A phenylalanine in a loop rich in acidic residues was the landmark of this site on the target, a DUF2442 domain-containing protein. The binder, an antibody Fv, gathered heavy-chain side chains around that ring and met the nearby carboxylates with arginine and lysine. All structures and binding effects described here were inferred by computation rather than observed.

The target sequence was: MYLAIMNVKPLIDYQLLLTFENGEKRIFDMKPYLDKGIFKELKDEKKFKSVRVSFDSIEWCNQADIDPEVLYEKSVKYSLQ

The starting binder was: VH: QVQLQESGPGLVKPSETLSLTCTVSGFSGSILIIHWVRQAPGKGLEWLGVINLNGQKKYNTPFTSRLTISVDTSKNQFSLKLSSVTAADTAVYYCARARTRILYHWGQGTLVTVSS VL: EIVLTQSPDFQSVTPKEKVTITCRASQSIISSLHWYQQKPDQSPKLLIKHASTLMSGIPSRFSGSGSGTDFTLTINSLEAEDAATYYCQQTVARPRTFGQGTKLEIK

Predicted starting complex, target first:
């Protein structure tokens, strides 16, 4: 499902709170990615926290990014209740 | 149906500025992301940069000092300027519309030759 | 920057044969590998996204596989119109990089 990312917030334990363009909020776990390629650099907490919305997805200061389809399909629903 | 059309002069003299326009039609929505890619004769594809309707842009590192990508949102028209050109800048130049980072729709391309 | 190396650079092929093209990345790109077809004098056309997802309107004889660093584009039962240059592209990082291309010609 192609939904653009409207907001991203880095959380503890290498998790991301994502808000999609349909208003849905989801938690994406970065830990499975932290031993792979360019994402290894994100083990550094300063680099992990650099994440921001970029174009229609998210990006870190090392120019790594992730497709919104992956972010949606591999995330879980977020609930404050 | 999204369509992209590149236009500009076919010939540019060395040391001058290459200037191209990409016009996007058949698009409806709030998010439009345009990449510029070039292809030297007989060579592969080279990514130049990306821009969106908000004017956010990123350039491939070797081009940072010479490349300017811009947008006129009232016309859905995107522009590329490459200064101080040499024969190495001779290529077919494409604009392509992306969803995310994947290039779904490509223009037909326009050949720019750098020659005296 | 992430380098993509395709193999082979060139292949002369016979219709109805199975053709395999590979793309190797210099570091893991997970599954963010996309395949484009460029016929002579035409712009590239997206065939496969995310390593294995066939785009709408692309014949089922095309398929893709792989993850990490090693990826494969397969054409089952090649047709004459499949003569083209094929490029892989990664999208895990800027700059977006392409493989050098694989040219298929009909014998």
């Amino acid at each position: 499902m192609y939904l653009a990312i409207m907001n991203v917030k880095p959380l503890i334990d290498y998790q991301l709170l994502l808000t999609f363009e349909n208003g849905e909020k989801r938690i994406f776990d970065m830990k499975p990615y932290l031993d792979k390629g360019i994402f290894k650099e994100l083990k550094d907490e300063k680099k992990f926290k650099s994440v921001r919305v970029s174009f229609d997805s998210i990006e870190w200061c090392n120019q790594a990014d992730i497709d919104p389809e992956v972010l949606y399909e591999k995330s879980v629903k977020y609930s404050l209740q | 149906q999204v369509q992209l059309q590149e236009s500009g002069p076919g010939l540019v003299k060395p040391s001058e500025t290459l200037s191209l326009t990409c016009t996007v039609s058949g698009f409806s929505g709030s998010i439009l992301i345009i990449h510029w890619v070039r292809q030297a004769p007989g060579k592969g594809l080279e990514w130049l940069g990306v821009i969106n309707l908000n004017g956010q842009k990123k350039y491939n590192t070797p081009f940072t000092s010479r490349l300017t990508i811009s947008v006129d949102t009232s016309k859905n028209q995107f522009s590329l300027k490459l200064s101080s050109v040499t024969a190495a800048d001779t290529a077919v130049y494409y604009c392509a519309r992306a969803r995310t980072r994947i290039l779904y729709h490509w223009g037909q391309g326009t050949l720019v030759t750098v020659s005296s | 920057e992430i380098v993509l190396t395709q193999s082979p650079d060139f292949q002369s092929v016979t219709p109805k044969e199975k053709v395999t093209i590979t793309c190797r990345a210099s570091q893991s790109i997970i599954s963010s590998l996309h395949w484009y077809q460029q016929k002579p004098d035409q712009s590239p056309k997206l065939l496969i996204k995310h390593a294995s997802t066939l785009m709408s309107g692309i014949p089922s004889r095309f398929s893709g596989s792989g993850s990490g660093t090693d990826f494969t584009l397969t054409i089952n039962s090649l047709e004459a119109e499949d003569a083209a240059t094929y490029y892989c592209q990664q999208t895990v990082a800027r700059p977006r990089t392409f493989g050098q291309g694989t040219k298929l010609e009909i014998k």

Residues are numbered sequentially along each chain, not by an antibody convention. Those marked heavy or light belong to the binder, and all others to the target. At the start, the heavy chain covered the landmark, Phe55, and reached Tyr2, while the light chain lay against the stretch from Tyr33 to Phe39. Both chains formed salt bridges with Asp65.

The first candidate carried isoleucine in place of heavy Arg99, a CDR-H3 residue that rested against the target's Tyr2. Given this substitution, the variant was expected to surpass the starting design by a wide margin, and it became the running best. Isoleucine kept the Tyr2 contact, and a compact hydrocarbon may have suited that ring better than a long, charged chain. Among the shifts elsewhere, heavy Lys58 gained a salt bridge with Glu59, and light His50 lost a hydrogen bond to Glu69.

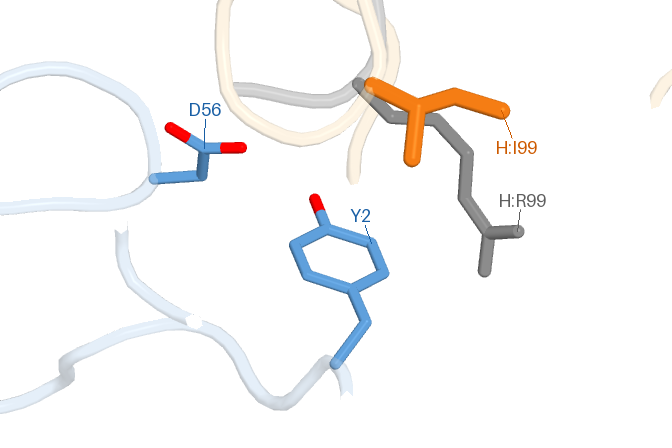
Isoleucine (orange) is shown in place of heavy Arg99 (gray), with the target's Tyr2 and Asp56 in blue. The close-ups each come from a single predicted structure, whose polar contacts are dashed; only those that persist from model to model count as bonds in the text.

Next came tryptophan in place of heavy Thr100, which touched Tyr2, Pro68 and Glu69 and hydrogen-bonded through its backbone to Asp56. Incorporating it was predicted to reduce affinity sharply. The indole lay against Asp56 and the stretch from Asp65 to Pro68, but the backbone bond disappeared. Its bulk probably displaced the loop from a close fit.

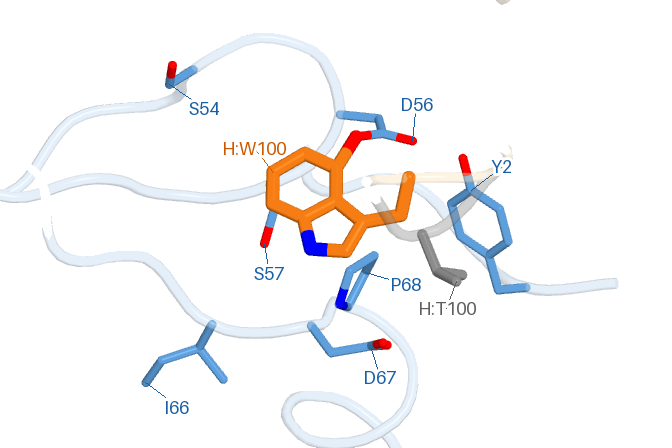
Tryptophan in place of heavy Thr100 is shown with target residues including Tyr2, Asp56, Asp67 and Pro68.

In CDR-L1, phenylalanine was tried in place of light Gln27, which hydrogen-bonded to the backbone of Ile38. Due to this substitution, the modelled interaction was severely undermined. The ring found no lasting partner, and light His50 lost contact with Asp67. Phenylalanine has no polar group to offer a peptide backbone, which likely explained the cost.

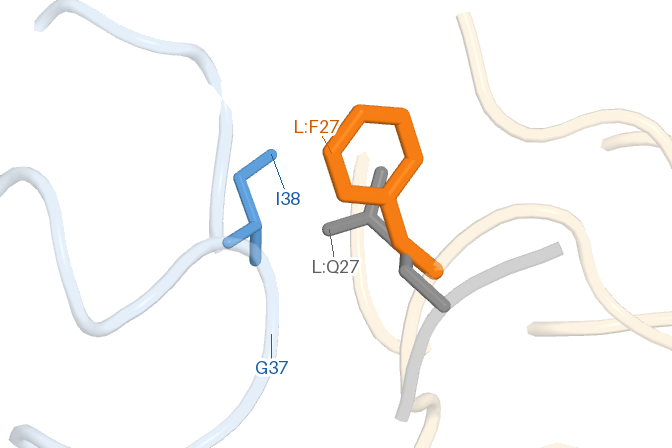
Phenylalanine in place of light Gln27 appears beside the target's Gly37 and Ile38.

Another candidate had glycine in place of light Arg94 in CDR-L3. The arginine lay against Phe55 and Gln63, paired with Glu59 and Asp65, and shared a backbone-to-backbone hydrogen bond with Gln63. Bearing glycine, the binder was predicted to bind with about the same strength, and the running best stood. Only the backbone bond survived here, while heavy Arg101 gained bonds to the backbones of Ser54 and Ile58. Either those gains compensated, or the lost side chain had contributed little on balance.

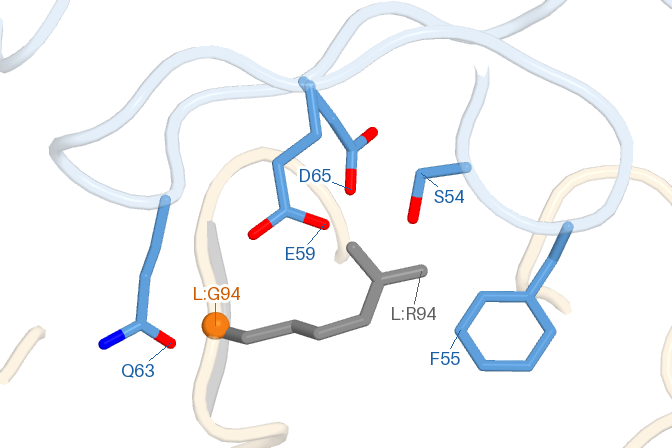
Glycine in place of light Arg94 is shown with the target's Phe55, Glu59, Gln63 and Asp65.

In the same loop, glycine was put in place of light Arg96, a salt-bridge partner of Asp65. Computed binding deteriorated. The position no longer held any steady contact, and packing around CDR-H3 shifted. The missing charge pair was a likely cause, although glycine might also have loosened the loop.

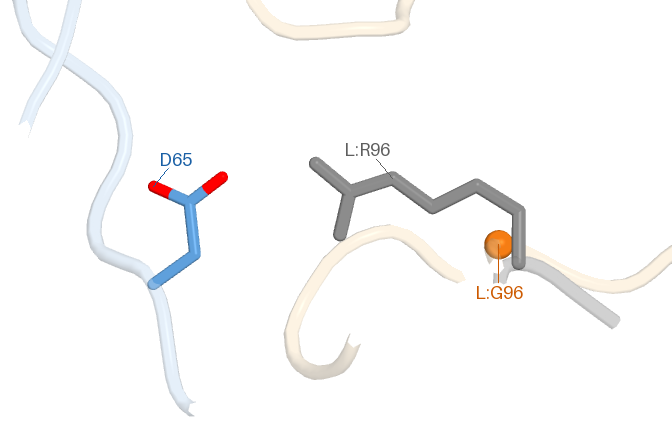
Glycine in place of light Arg96 appears with the target's Asp65.

Asparagine in place of light Arg96 exchanged that same partner of Asp65 for a short, neutral amide. This variant was expected to fall short of the running best in binding the target. Asparagine only grazed Asp65. Since it is less flexible than glycine, the shared setback pointed toward the loss of arginine's reach and charge.

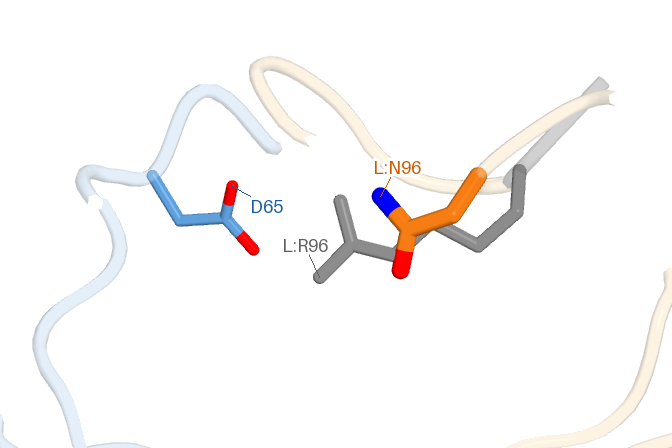
Asparagine in place of light Arg96 is drawn with the target's Asp65.

The next candidate carried aspartate in place of light Ser28, a CDR-L1 residue that merely brushed Lys36, Gly37 and Ile38. Incorporating it was not predicted to alter affinity appreciably, and serine was retained. Aspartate settled against Lys36 without forming a salt bridge. At the rim of an interface, water may screen opposite charges enough to make their proximity worth little.

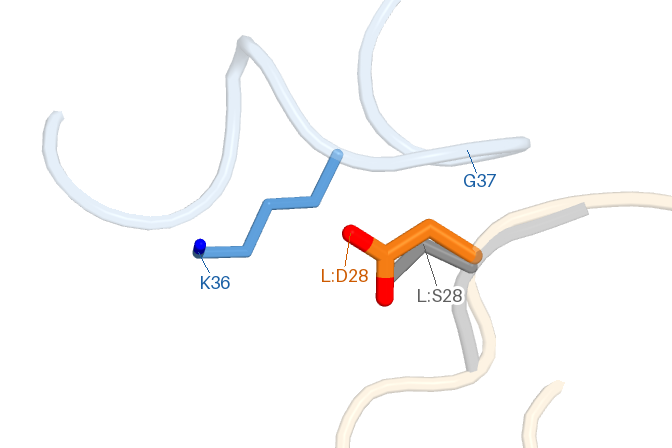
Aspartate in place of light Ser28 is shown beside the target's Lys36 and Gly37.

Serine was then tried in place of heavy Thr100, removing a methyl group from the residue that touched Tyr2, Pro68 and Glu69 and bonded to Asp56. The modelled interaction was essentially undisturbed, and the running best was unchanged. Serine preserved those contacts and added hydrogen bonds to Asp67 and Glu69. The methyl thus seemed dispensable, and the new bonds perhaps only replaced bonds to water.

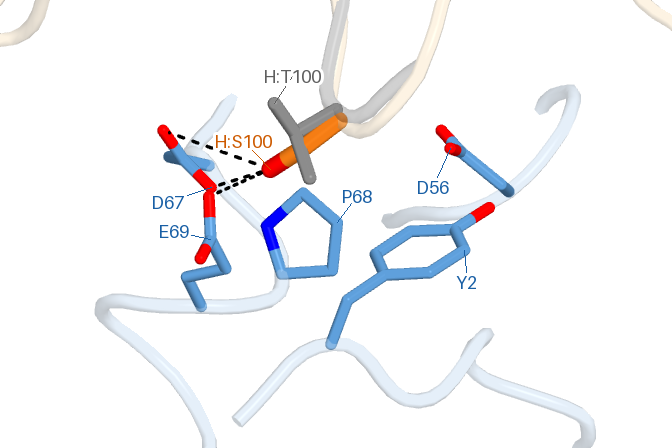
Serine in place of heavy Thr100 appears among the target's Tyr2, Asp56, Asp67, Pro68 and Glu69.

Isoleucine in place of heavy Thr100 presented the same neighbours with a larger, wholly nonpolar branched side chain. Bearing it, the binder was predicted to bind far less strongly. Isoleucine touched Tyr2, Asp67, Pro68 and Glu69, but the backbone bond to Asp56 was lost, as it had been with tryptophan. The position appeared to have little room for anything larger than threonine.

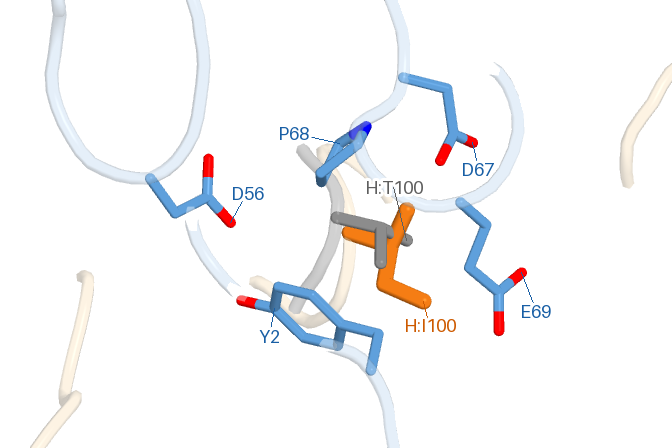
Isoleucine in place of heavy Thr100 is drawn with the target's Tyr2, Asp56, Asp67, Pro68 and Glu69.

Asparagine in place of light Gln27 shortened by one methylene the side chain that bonded to the backbone of Ile38. Computed binding deteriorated greatly. Asparagine rested on Gly37 without making that bond, and light His50 again lost contact with Asp67. Taken with the phenylalanine result, this suggested that the site needed both a polar group and the length to deliver it.

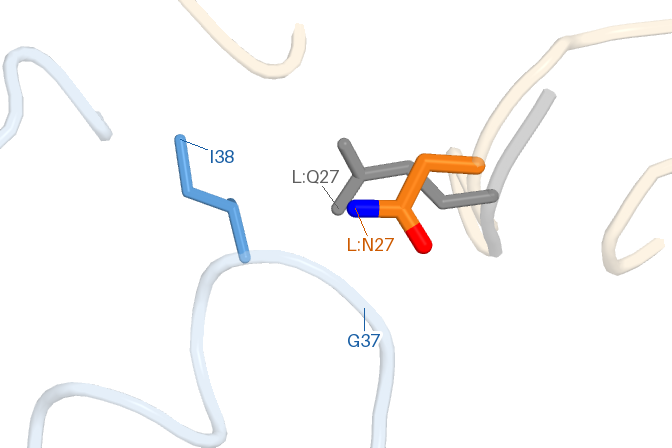
Asparagine in place of light Gln27 is shown with the target's Gly37 and Ile38.

In CDR-H2, asparagine was put in place of heavy Lys58, which flanked Phe55 and formed a salt bridge with Glu59. The variant was expected roughly to equal the running best in binding, and lysine stayed. Asparagine made only glancing contact with Phe55 and Gln63. The lysine's charge pair may have barely repaid the cost of ordering a flexible side chain.

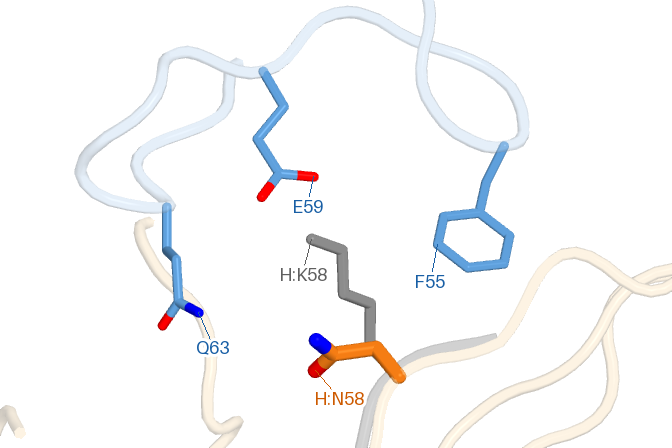
Asparagine in place of heavy Lys58 appears with the target's Phe55, Glu59 and Gln63.

The following candidate had tyrosine in place of heavy Ile99, against the target's Tyr2. Incorporating it was predicted to reduce affinity steeply. Tyrosine still touched Tyr2, so the direct contact did not explain the result. Elsewhere, light His50 regained its bond to Glu69, while heavy Thr100 parted from Glu69 and light Arg94 from Phe55. These shifts reversed several that had accompanied isoleucine, hinting that a large residue here seated the binder differently.

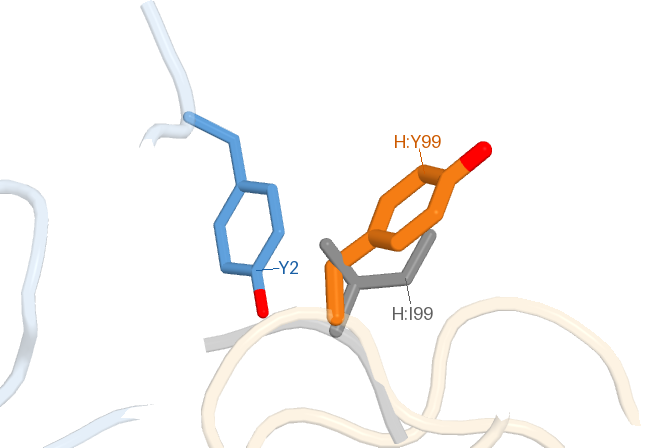
Tyrosine in place of heavy Ile99 is shown beside the target's Tyr2.

Arginine was next tried in place of heavy Gln56, a CDR-H2 residue that lay against Phe55 and bonded to its backbone. The substitution left the modelled interaction about as strong as before and was not carried forward. Arginine touched Ser54 and Phe55, bonded to the backbone of Val53 and paired with Glu59. It also approached the target's Arg52, whose like charge may have cancelled those gains.

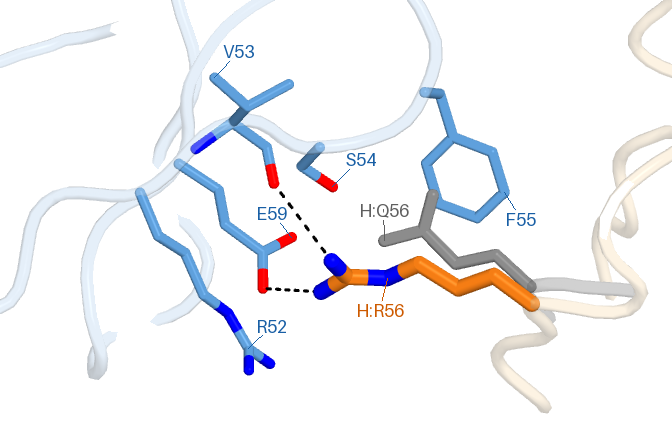
Arginine in place of heavy Gln56 is drawn with the target's Arg52, Val53, Ser54, Phe55 and Glu59.

Tryptophan in place of light Arg94 changed the residue that touched Phe55 and Gln63 and formed salt bridges with Glu59 and Asp65. Bearing this substitution, the binder was predicted to bind more strongly, and it became the running best, with heavy Ile99 retained. Tryptophan spread across all of those target residues and kept the backbone bond to Gln63. Because glycine had merely matched arginine, the benefit probably came from the broad, rigid ring rather than from removing the charge.

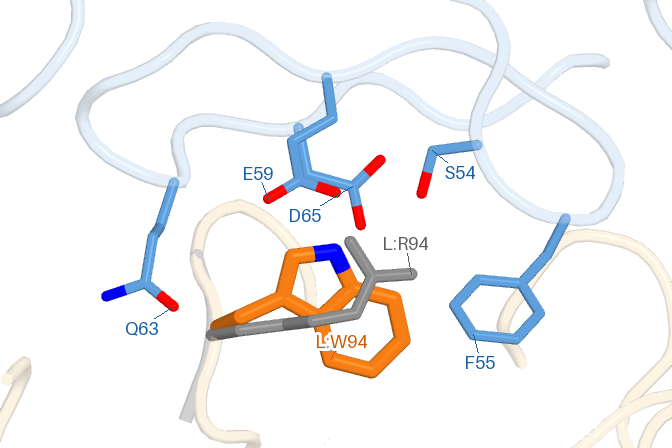
Tryptophan in place of light Arg94 appears among the target's Phe55, Glu59, Gln63 and Asp65.

On this background, aspartate was put in place of light His50 in CDR-L2, which touched Asp67 and Glu69 and hydrogen-bonded to the former. Computed binding remained comparable, and histidine was kept. Aspartate gave up those contacts and sat near the like charge of Asp67, while light Trp94 lost its packing against Asp65. The contacts did not explain why this was tolerated.

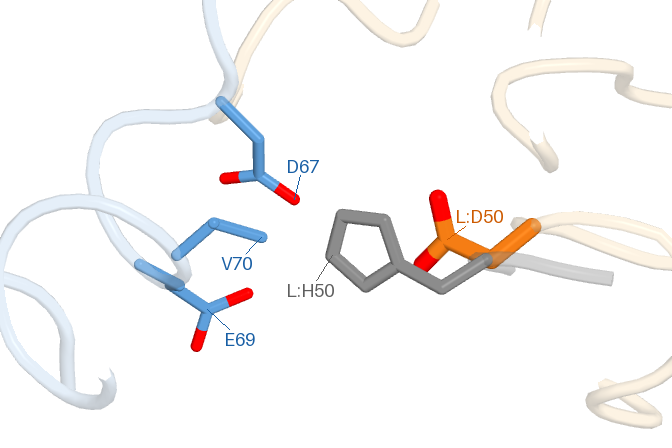
Aspartate in place of light His50 is shown with the target's Asp67, Glu69 and Val70.

Another candidate carried tyrosine in place of light Val92, a CDR-L3 residue that nestled against Phe39 and shared a backbone-to-backbone hydrogen bond with Asp65. Given this substitution, the variant was expected to fall far short of the running best. Tyrosine touched Ile38 and Phe39 and bonded to the backbones of Lys36 and Ile38, but the Asp65 bond vanished, and light Gln27 lost its hold on Gly37 and Ile38. The larger ring seemed to have won its contacts by crowding out a valuable neighbour.

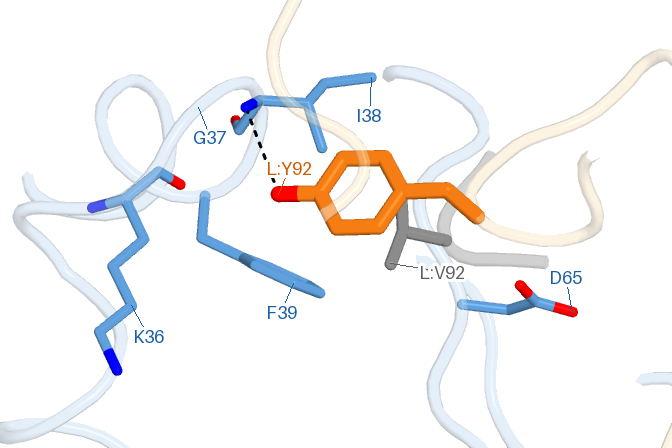
Tyrosine in place of light Val92 is drawn with the target's Lys36, Gly37, Ile38, Phe39 and Asp65.

Asparagine in place of light Arg96, the partner of Asp65, was tried again, now with light Trp94 nearby. Incorporating it was predicted to reduce affinity. Asparagine once more scarcely reached Asp65, while heavy Arg101 shifted its packing from Asp67 to Asp65. The salt bridge appeared to matter in both backgrounds.

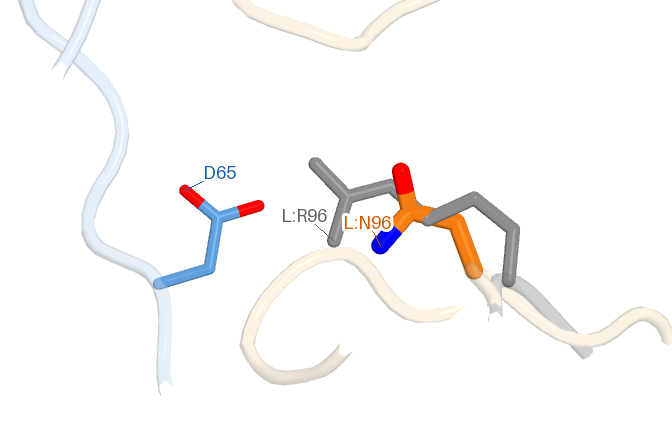
Asparagine in place of light Arg96 appears beside the target's Asp65.

Glycine in place of heavy Thr100 removed a side chain that, in the running best, touched Tyr2, Pro68 and Glu69 and hydrogen-bonded to Glu69. Due to this substitution, the modelled interaction was reinforced, and the candidate became the running best. Glycine kept only the backbone bond to Asp56, but neighbouring heavy Arg101 gained hydrogen bonds to Ser54 and Asp67 and packing against Asp65. Light His50 lost its bond to Asp67, and light Gln27 its packing against Ile38. Since serine had been neutral and larger residues harmful, glycine's small size and backbone freedom plausibly let the loop seat its arginine better.

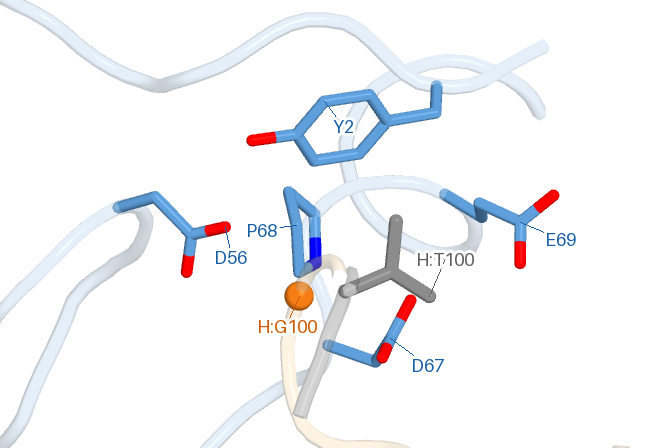
Glycine in place of heavy Thr100 is shown with the target's Tyr2, Asp56, Asp67, Pro68 and Glu69.

The best design overall combined heavy Ile99, heavy Gly100 and light Trp94. It was predicted to bind far better than the start, and its interface was modelled with confidence.

Its sequence was: VH: QVQLQESGPGLVKPSETLSLTCTVSGFSGSILIIHWVRQAPGKGLEWLGVINLNGQKKYNTPFTSRLTISVDTSKNQFSLKLSSVTAADTAVYYCARAIGRILYHWGQGTLVTVSS VL: EIVLTQSPDFQSVTPKEKVTITCRASQSIISSLHWYQQKPDQSPKLLIKHASTLMSGIPSRFSGSGSGTDFTLTINSLEAEDAATYYCQQTVAWPRTFGQGTKLEIK

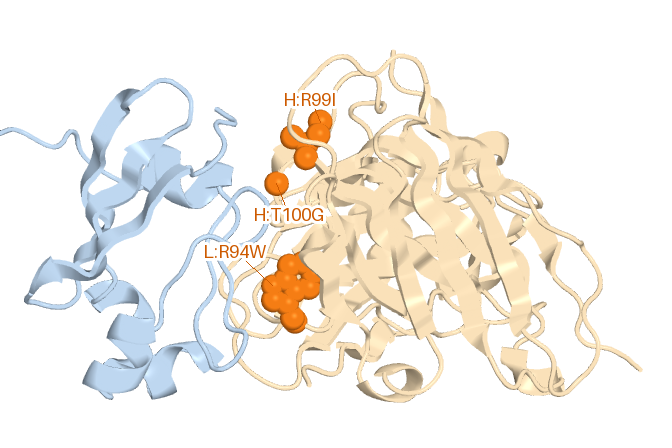
The whole final complex is shown with the target in pale blue, the binder in pale orange and the side chains that differ from the start as orange spheres.

Against this target, the predictions favored a compact hydrophobic residue at heavy position 99 beside Tyr2, followed by glycine at heavy position 100 with its backbone bonded to Asp56. They favored a broad aromatic ring at light position 94, next to Phe55, and a long, positive side chain at light position 96 to meet Asp65. Heavy Arg101 paired with both of those aspartates, although its contribution was never tested by substitution. Toward Ile38 and Phe39, the preference was for glutamine's full reach at light position 27 and a small nonpolar residue such as valine at light position 92.

The predictions disfavored arginine or tyrosine at heavy position 99, added bulk at heavy position 100 or light position 92, and replacements that gave up the polar contacts of light Gln27 or light Arg96. Changes of charge at heavy positions 56 and 58 and light positions 28 and 50 made little difference. Above all, the predictions favored side chains that left the hydrogen bonds involving either partner's backbone intact, since new contacts gained at their expense repeatedly came with much weaker computed binding.